Fitting an antibody Fv to a helix-turn-helix regulator

The starting design is an antibody Fv modelled against a largely helical surface of a helix-turn-helix transcriptional regulator from Staphylococcaceae, with the VH loops at the centre of the interface and VL alongside.

Target sequence: MTELTLKEWRSRRNLTQPELAKRVGISPSTYNIWENNPEIIKPKDAFKIAKALMVSIDEIIFLKEESYFKYVLVEDKEKVAT

Starting design: VH: EVQLVESGGGLVQPGKSLKLSCEASGFEFDLFTVHWVRQAPGRGLESVAYITGDGSNTKYADAVKGRFTVSRDNAKNLLFLQMNILKSEDTAMYYCARSLRVFHYWGQGTMVTVSS VL: DIQMTQSPSSLPASLGDRVTINCQASQDISTRLNWYQQKPGKAPKLLIYYNKPANDGVPSRFSGSGSGRDSSFTISSLESEDIGSYYCQQTYDRLYTFGPGTKLEIK

Computed backbone of the complex, before any changes:
């Protein structure tokens, strides 16, 4: 099972922080802050990073438990069982 | 709106083959690992297989290894399950499901009945 | 594959009872385990994610605990709306496997 941190995925793709930041559409300083503090990354930006790294979102380690589920928890709350 | 729609189920004889499809919409399909999950009538849930976003990584439950093949076509938003050498114990409702550490979105299922 | 077992398979209980369902994995899965409730004719509903309530809508009477191989799900005081089947699911390996389920019924 391949689950890697942002730094590990970026290294596997042979990208510098500025190169990945460009793919995501953010500044290199913003990307650096995110790579060192992944807990602050909002869900929509997490998907942009996954697209830039060409991996499934569940293959990236952001935080231990809760960051993956923010979308699911919000959708579950709003998705009435219909 | 996230939607998953399975098709291709039916009545088949033991030893025969069947290919299931799942059409996905409402999300970026290529960014998600997607799964086949089955539930035999009156029984519990069983994960069958998964395939990662770019198709590079697949895994199968022991009960179906060597007989089933999962694949995807990201250009068409399709997930497939090729089921070969079907057995009576493969009789179940087959669901496709999108995962993000849980199965929150499921299709309606397509029924596969393996009987003489 | 990681094999999951549950006990009991069927659990008759009275309203207000404390209910405990046990789940065991074939290997150490840390705390990577979920609990689902399934009503007849409905898709499973996530209740507990990694021993925490899945969202603010999950009643406080539901809780999960455990790590390693052994986990449990508890309803502190059974209510009539809690009837259904309960499944544990491991997410340590991406081929997520389920326990066989526990059918919870009112006596």
């Amino acid at each position: 099972m391949t689950e890697l941190t942002l730094k590990e995925w970026r290294s596997r793709r042979n990208l510098t922080q500025p190169e990945l930041a460009k793919r995501v559409g953010i500044s290199p300083s913003t990307y650096n802050i995110w790579e060192n503090n992944p807990e602050i990354i909002k869900p929509k930006d997490a998907f942009k990073i996954a697209k830039a790294l060409m991996v499934s979102i569940d293959e990236i380690i952001f935080l231990k438990e809760e960051s993956y589920f923010k979308y699911v928890l919000v959708e579950d709350k709003e998705k009435v069982a219909t | 709106e996230v939607q998953l729609v399975e098709s291709g189920g039916g009545l088949v004889q033991p030893g025969k083959s069947l290919k299931l499809s799942c059409e996905a919409s409402g999300f970026e399909f290529d960014l998600f690992t997607v799964h086949w999950v089955r539930q035999a009538p009156g029984r519990g849930l069983e994960s069958v297989a998964y395939i990662t976003g770019d198709g590079s990584n697949t895994k199968y439950a022991d009960a179906v290894k060597g007989r089933f093949t999962v694949s995807r076509d990201n250009a068409k938003n399709l997930l497939f399950l090729q089921m070969n050498i079907l057995k009576s114990e493969d009789t179940a409702m087959y669901y496709c499901a999108r995962s993000l550490r849980v199965f929150h979105y499921w299709g309606q299922g397509t029924m596969v009945t393996v009987s003489s | 594959d990681i094999q999951m077992t549950q006990s009991p398979s069927s659990l008759p209980a009275s309203l207000g009872d404390r209910v405990t369902i046990n789940c065991q994995a074939s290997q150490d899965i840390s705390t990577r385990l979920n609990w689902y409730q399934q009503k007849p004719g409905k898709a499973p509903k996530l209740l507990i994610y990694y021993n925490k309530p899945a969202n603010d809508g999950v009643p406080s009477r539901f809780s999960g605990s455990g790590s390693g191989r052994d986990s449990s799900f508890t309803i502190s005081s059974l209510e009539s709306e809690d009837i259904g089947s309960y499944y544990c699911q491991q997410t340590y390996d991406r081929l997520y496997t389920f326990g066989p389920g526990t059918k919870l019924e009112i006596k």

Binder residues are marked VH or VL and numbered sequentially along each chain; unmarked residues belong to the target. In CDR-H1, VH L31 and VH F32 cover a hydrophobic patch around F47, while VH E28 pairs with K51. In CDR-H3, VH L100 lies among I57, D58, Y68 and V72, and VH R101 forms a salt bridge with E3. VL Y49 and VL Y50 sit by F69 and E65.

All structures and binding effects here are computed predictions, with no experimental measurements behind them. Each variant is built on, and compared with, the best design so far, called the baseline.

Should the VL Y50E variant bind worse than the baseline? Yes, it is predicted to bind worse. The tyrosine rests against E65, whereas the variant has no reliable modelled pose. Repulsion between the new glutamate and E65 is a plausible cause.

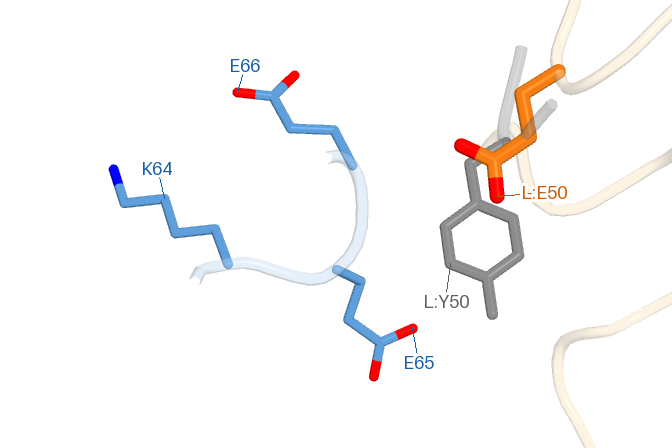
VL Y50E near K64, E65 and E66, with the old side chain in gray, the new one in orange and target residues in blue. In every panel, a dashed line is a polar contact in that particular model; a bond that most other predictions lack is treated as absent in the text.

Is there any binding benefit from VH L31Y, VH F32L and VH R101N? None: the set is a large predicted liability. The original leucine and phenylalanine cover F47, and the arginine engages E3, Y68 and the D58 backbone. Asparagine lacks arginine's charge and reach, but the variant cannot be placed with confidence, and any of these replacements could be responsible.

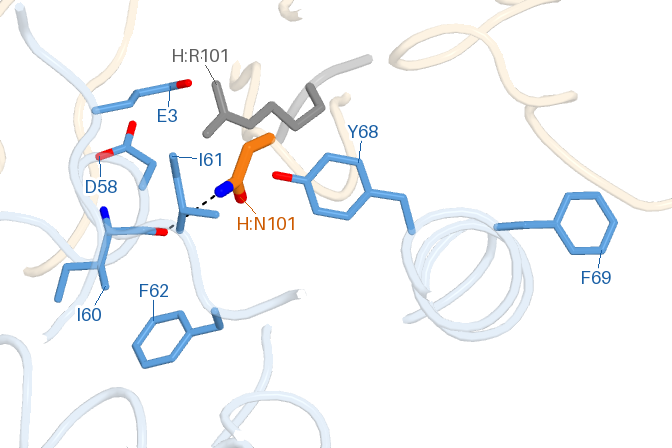
VH R101N, shown with E3, D58, Y68 and neighbouring target residues.

Is the combination of VH L31V, VH L100A and VL A54V favourable for binding? Yes, it is predicted to be favourable, and it becomes the baseline. VH V31 keeps the leucine's contacts with F47, A50 and K51, and its backbone hydrogen bond to I57. VH A100 gives up I57 and D58 but stays against V72, and its backbone hydrogen-bonds to Y68. VL V54 settles against L73, which alanine only grazed. Less bulk at the centre and more at the edge may improve the fit, though the contributions cannot be separated.

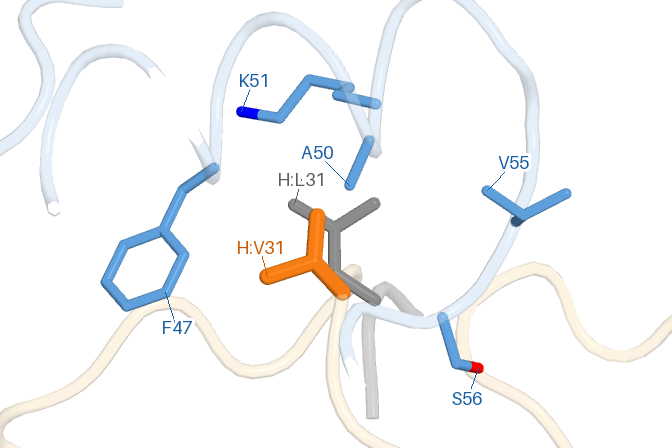
VH L31V beside F47, A50 and K51.

Is binding stronger or weaker with VH S99Y and VH R101E? Much weaker, the prediction says. VH Y99 leans on D58 where serine made a hydrogen bond. VH E101 only brushes F69, losing the arginine's links to E3, D58 and Y68. Reversing a charge beside acidic residues is probably costly, and the lost serine bond may add to that.

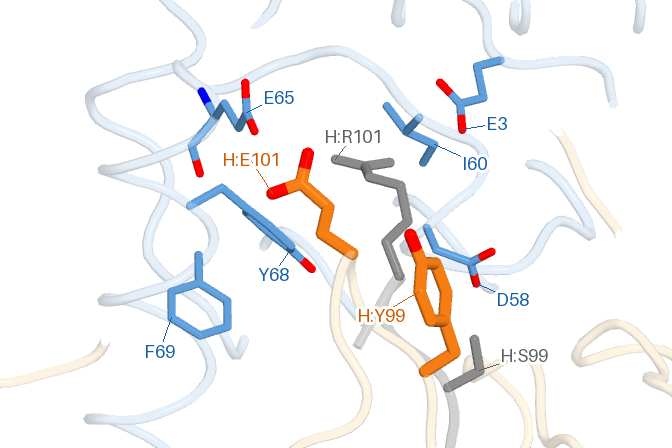
VH R101E and VH S99Y with E3, D58, Y68 and F69.

Would a variant with VH S99R, VL Y49I and VL V54A bind less well than the baseline? Yes, it is expected to bind less well. VH R99 trades a hydrogen bond to D58 for a salt bridge, but VH T33 loses its own bond to that residue. Both VL positions also lose their packing against L73. These losses seem to outweigh the new charge pair.

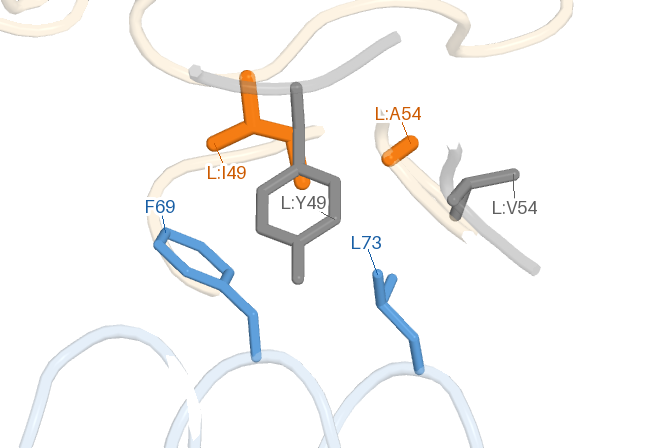
VL Y49I and VL V54A next to F69 and L73.

Do VH F32L, VL Y49H and VL D93L bring a gain in affinity? No, they reduce predicted affinity. VH L32 retains F47 but no longer reaches I57, and VL L93 loses a marginal contact with M1. VL H49 keeps F69 and exchanges L73 for hydrogen bonds to S67 and the Y68 backbone. The added polar bonds may not repay the lost hydrophobic cover.

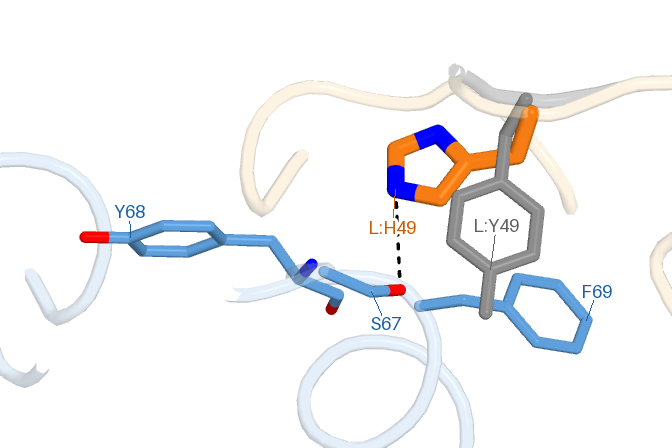
VL Y49H with S67, Y68 and F69, the old binder superimposed on the new pose.

Should we expect worse binding from VH A100Q, VL Y49F and VL Y50I? Yes, the variant is predicted to fall below the baseline. Glutamine merely skims I57, D58, Y71 and E75, where alanine held Y68 and V72. VL F49 swaps L73 for Y68, and VL I50 keeps E65 but drops F69. VH V102 and VH H104 also lose F69 and L73 respectively, suggesting a looser fit along this helix.

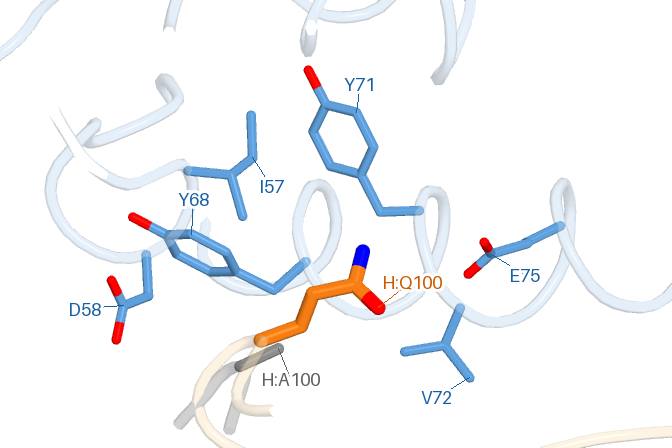
VH A100Q among I57, D58, Y68, Y71, V72 and E75.

Does binding benefit from VH D30Y, VH V31M and VH R101S? No, the computed penalty is large. In the baseline, VH D30 pairs with K51, VH V31 sits against F47, A50 and K51, and VH R101 pairs with E3. No dependable pose emerges for the variant, so the removal of those charges is only a likely contributor.

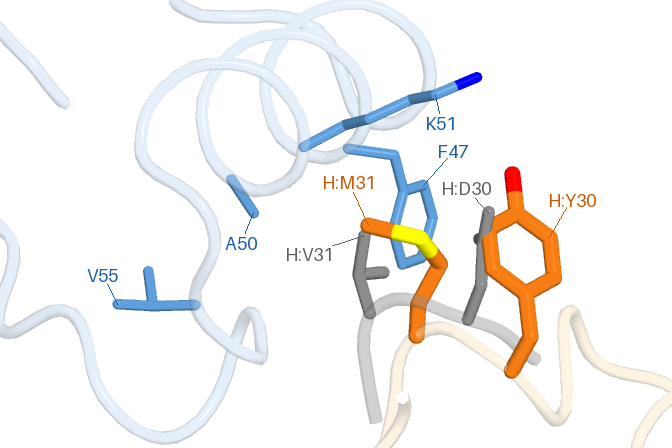
VH V31M and VH D30Y near F47, A50, K51 and V55.

Are VH E28S and VH D30G a favourable pair of replacements? No, they are modelled as unfavourable. Both acids form salt bridges with K51, whereas the serine only glances off E75 and the glycine makes no lasting contact. New interactions appear elsewhere, including a bridge from VH D54 to R13, but apparently do not make up for releasing K51.

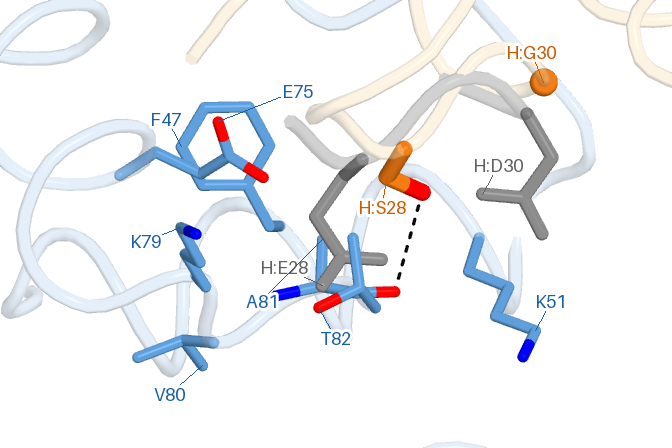
VH E28S and VH D30G with target residues including F47, K51 and E75.

Which describes binding with VH V31F, VH Y105N and VL Y50K: stronger or weaker? Far weaker, by prediction. The valine fits against F47, A50 and K51, VH Y105 lightly meets L73, and VL Y50 lies on E65 and F69. The variant's placement is too uncertain to read new contacts. Phenylalanine may crowd the valine's site, and losing the VL ring may also hurt.

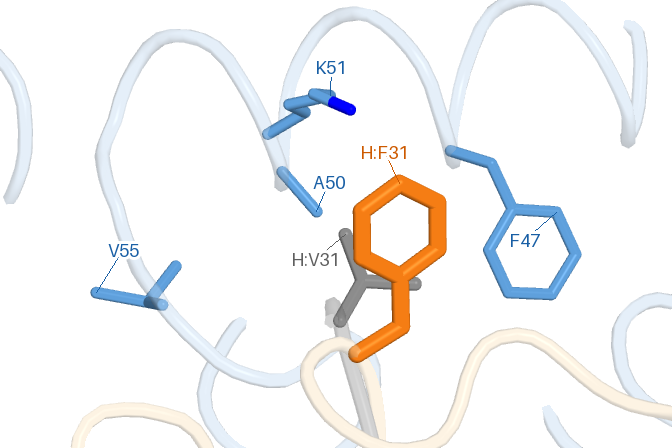
VH V31F alongside F47, A50, K51 and V55.

Would the VH T52K variant bind less well than the baseline? Yes, less well in the model. Threonine hardly reaches S56 and E59, while lysine lies against E59 and forms a salt bridge with it. However, VL R94 loses its own bridge to E59, so the lysine may simply displace an existing partner.

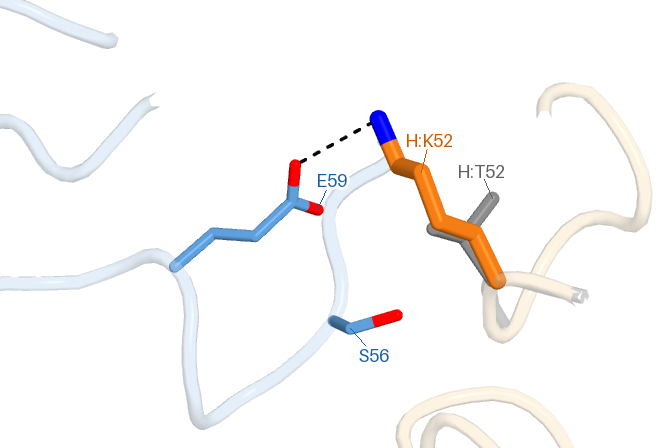
VH T52K next to S56 and E59.

Is affinity gained with VH E28D and VH A100Y? No, computed affinity falls. The shorter VH D28 loses F47 and the salt bridge to K51. VH Y100 spreads across I57, D58, Y68, Y71 and V72, but lacks alanine's backbone hydrogen bond to Y68. Either replacement could be at fault, and the broader contact does not rescue the pair.

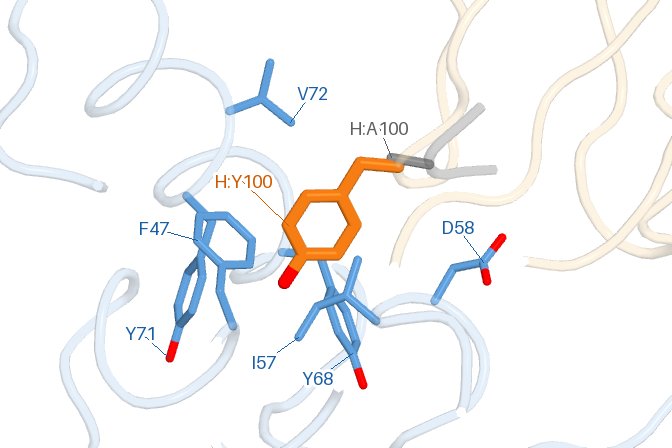
VH A100Y with I57, D58, Y68, Y71 and V72.

Should VH D54G with VL Y49A bind worse than the baseline? No, it is predicted to bind better, and both replacements are carried forward. VH position 54 only grazes M54 before and after. VL A49 gives up the tyrosine's contacts with F69 and L73, while its neighbour VL Y50 gains E66. The contacts do not readily explain the improvement, though smaller residues might let the loops settle more comfortably.

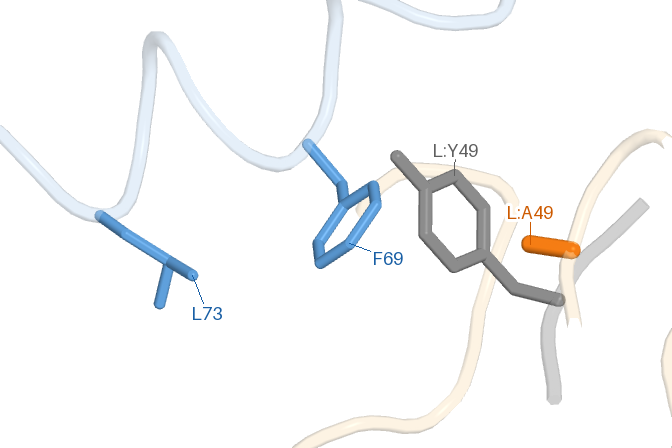
VL Y49A beside F69 and L73.

Is there any benefit from VH V31R, VH R101L and VH V102W? None: together they are a severe predicted liability, with no trustworthy pose. The set puts a long, charged side chain where valine meets F47 and A50, removes the arginine that bonds to E3 and the backbones of D58 and I60, and adds bulk beside F69. Each could plausibly disturb the fit.

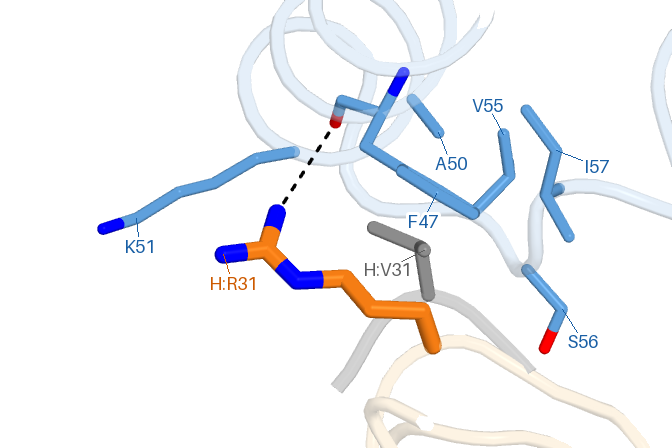
VH V31R with F47, A50, K51 and I57.

Is VH R98G a favourable change for binding? No, the prediction is unfavourable. In this baseline the arginine forms a salt bridge with D76, and glycine offers no stable contact in return. VH V2 also loses D76, and VH R101 loses its bond to the I60 backbone. Because the replacement is made alone, it suggests that the arginine itself is useful.

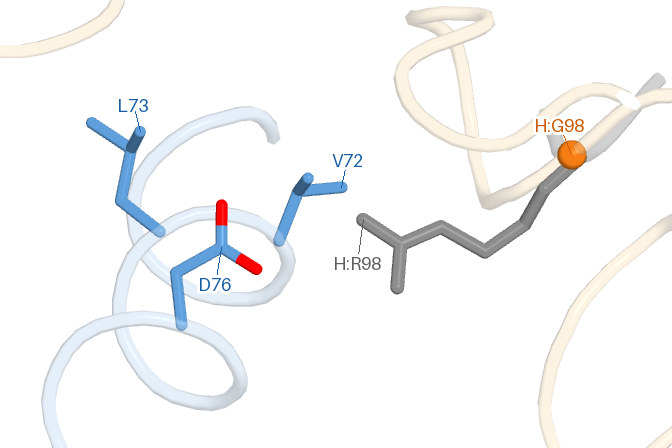
VH R98G near V72, L73 and D76.

Does VH V102A make binding stronger or weaker? Stronger, as modelled, and the replacement is kept. Valine presses against F69, whereas alanine scarcely meets it, and VH R101 stops packing against D58. These lost contacts do not account for the gain; relief of crowding is one possibility.

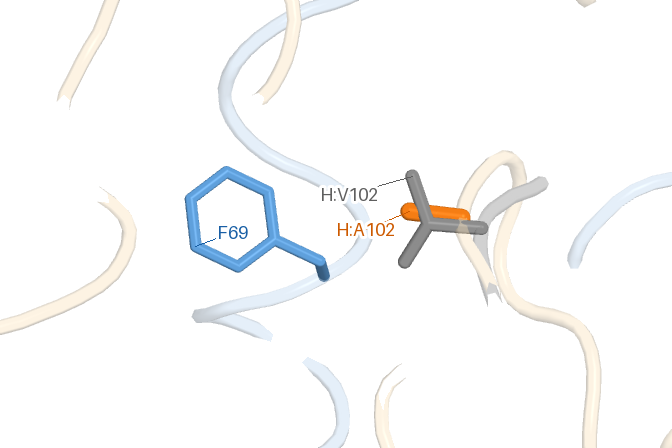
VH V102A beside F69.

That variant is the best overall, predicted to bind far better than the start and with a confidently modelled interface. It carries VH L31V, VH D54G, VH L100A, VH V102A, VL Y49A and VL A54V.

Final design: VH: EVQLVESGGGLVQPGKSLKLSCEASGFEFDVFTVHWVRQAPGRGLESVAYITGGGSNTKYADAVKGRFTVSRDNAKNLLFLQMNILKSEDTAMYYCARSARAFHYWGQGTMVTVSS VL: DIQMTQSPSSLPASLGDRVTINCQASQDISTRLNWYQQKPGKAPKLLIAYNKPVNDGVPSRFSGSGSGRDSSFTISSLESEDIGSYYCQQTYDRLYTFGPGTKLEIK

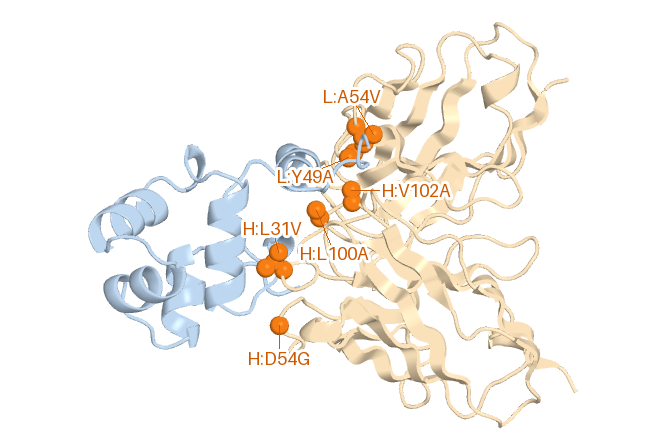
The whole final complex, with the target in pale blue, the binder in pale orange and side chains that differ from the start as orange spheres.

Against this target, the predictions favour a compact hydrophobic centre bordered by complementary charges. VH V31 and the aromatic VH F32 cover the F47 patch, while the acidic VH E28 and VH D30 hold K51. The small hydroxyl side chains of VH T33 and VH S99 hydrogen-bond to D58. Arginines meet the target's acids: VH R98 at D76, VH R101 at E3, VL R94 at D58, and VL R32 at E3 and E65.

Along the helix bearing F69, V72 and L73, they favour modest side chains: alanine at VH 100, VH 102 and VL 49, and valine at VL 54, with VL Y50 retained against E65 and E66. Of the replacements kept, only VH V102A shows its predicted benefit in isolation.

The predictions argue against an acid at VL 50, glycine at VH 98 and lysine at VH 52. Every variant that replaces VH R101, or puts an aromatic or long side chain at VH 31, is predicted to bind far worse, although each has other replacements too. An added salt bridge or a broader contact deserves caution here when it comes at the cost of an existing interaction.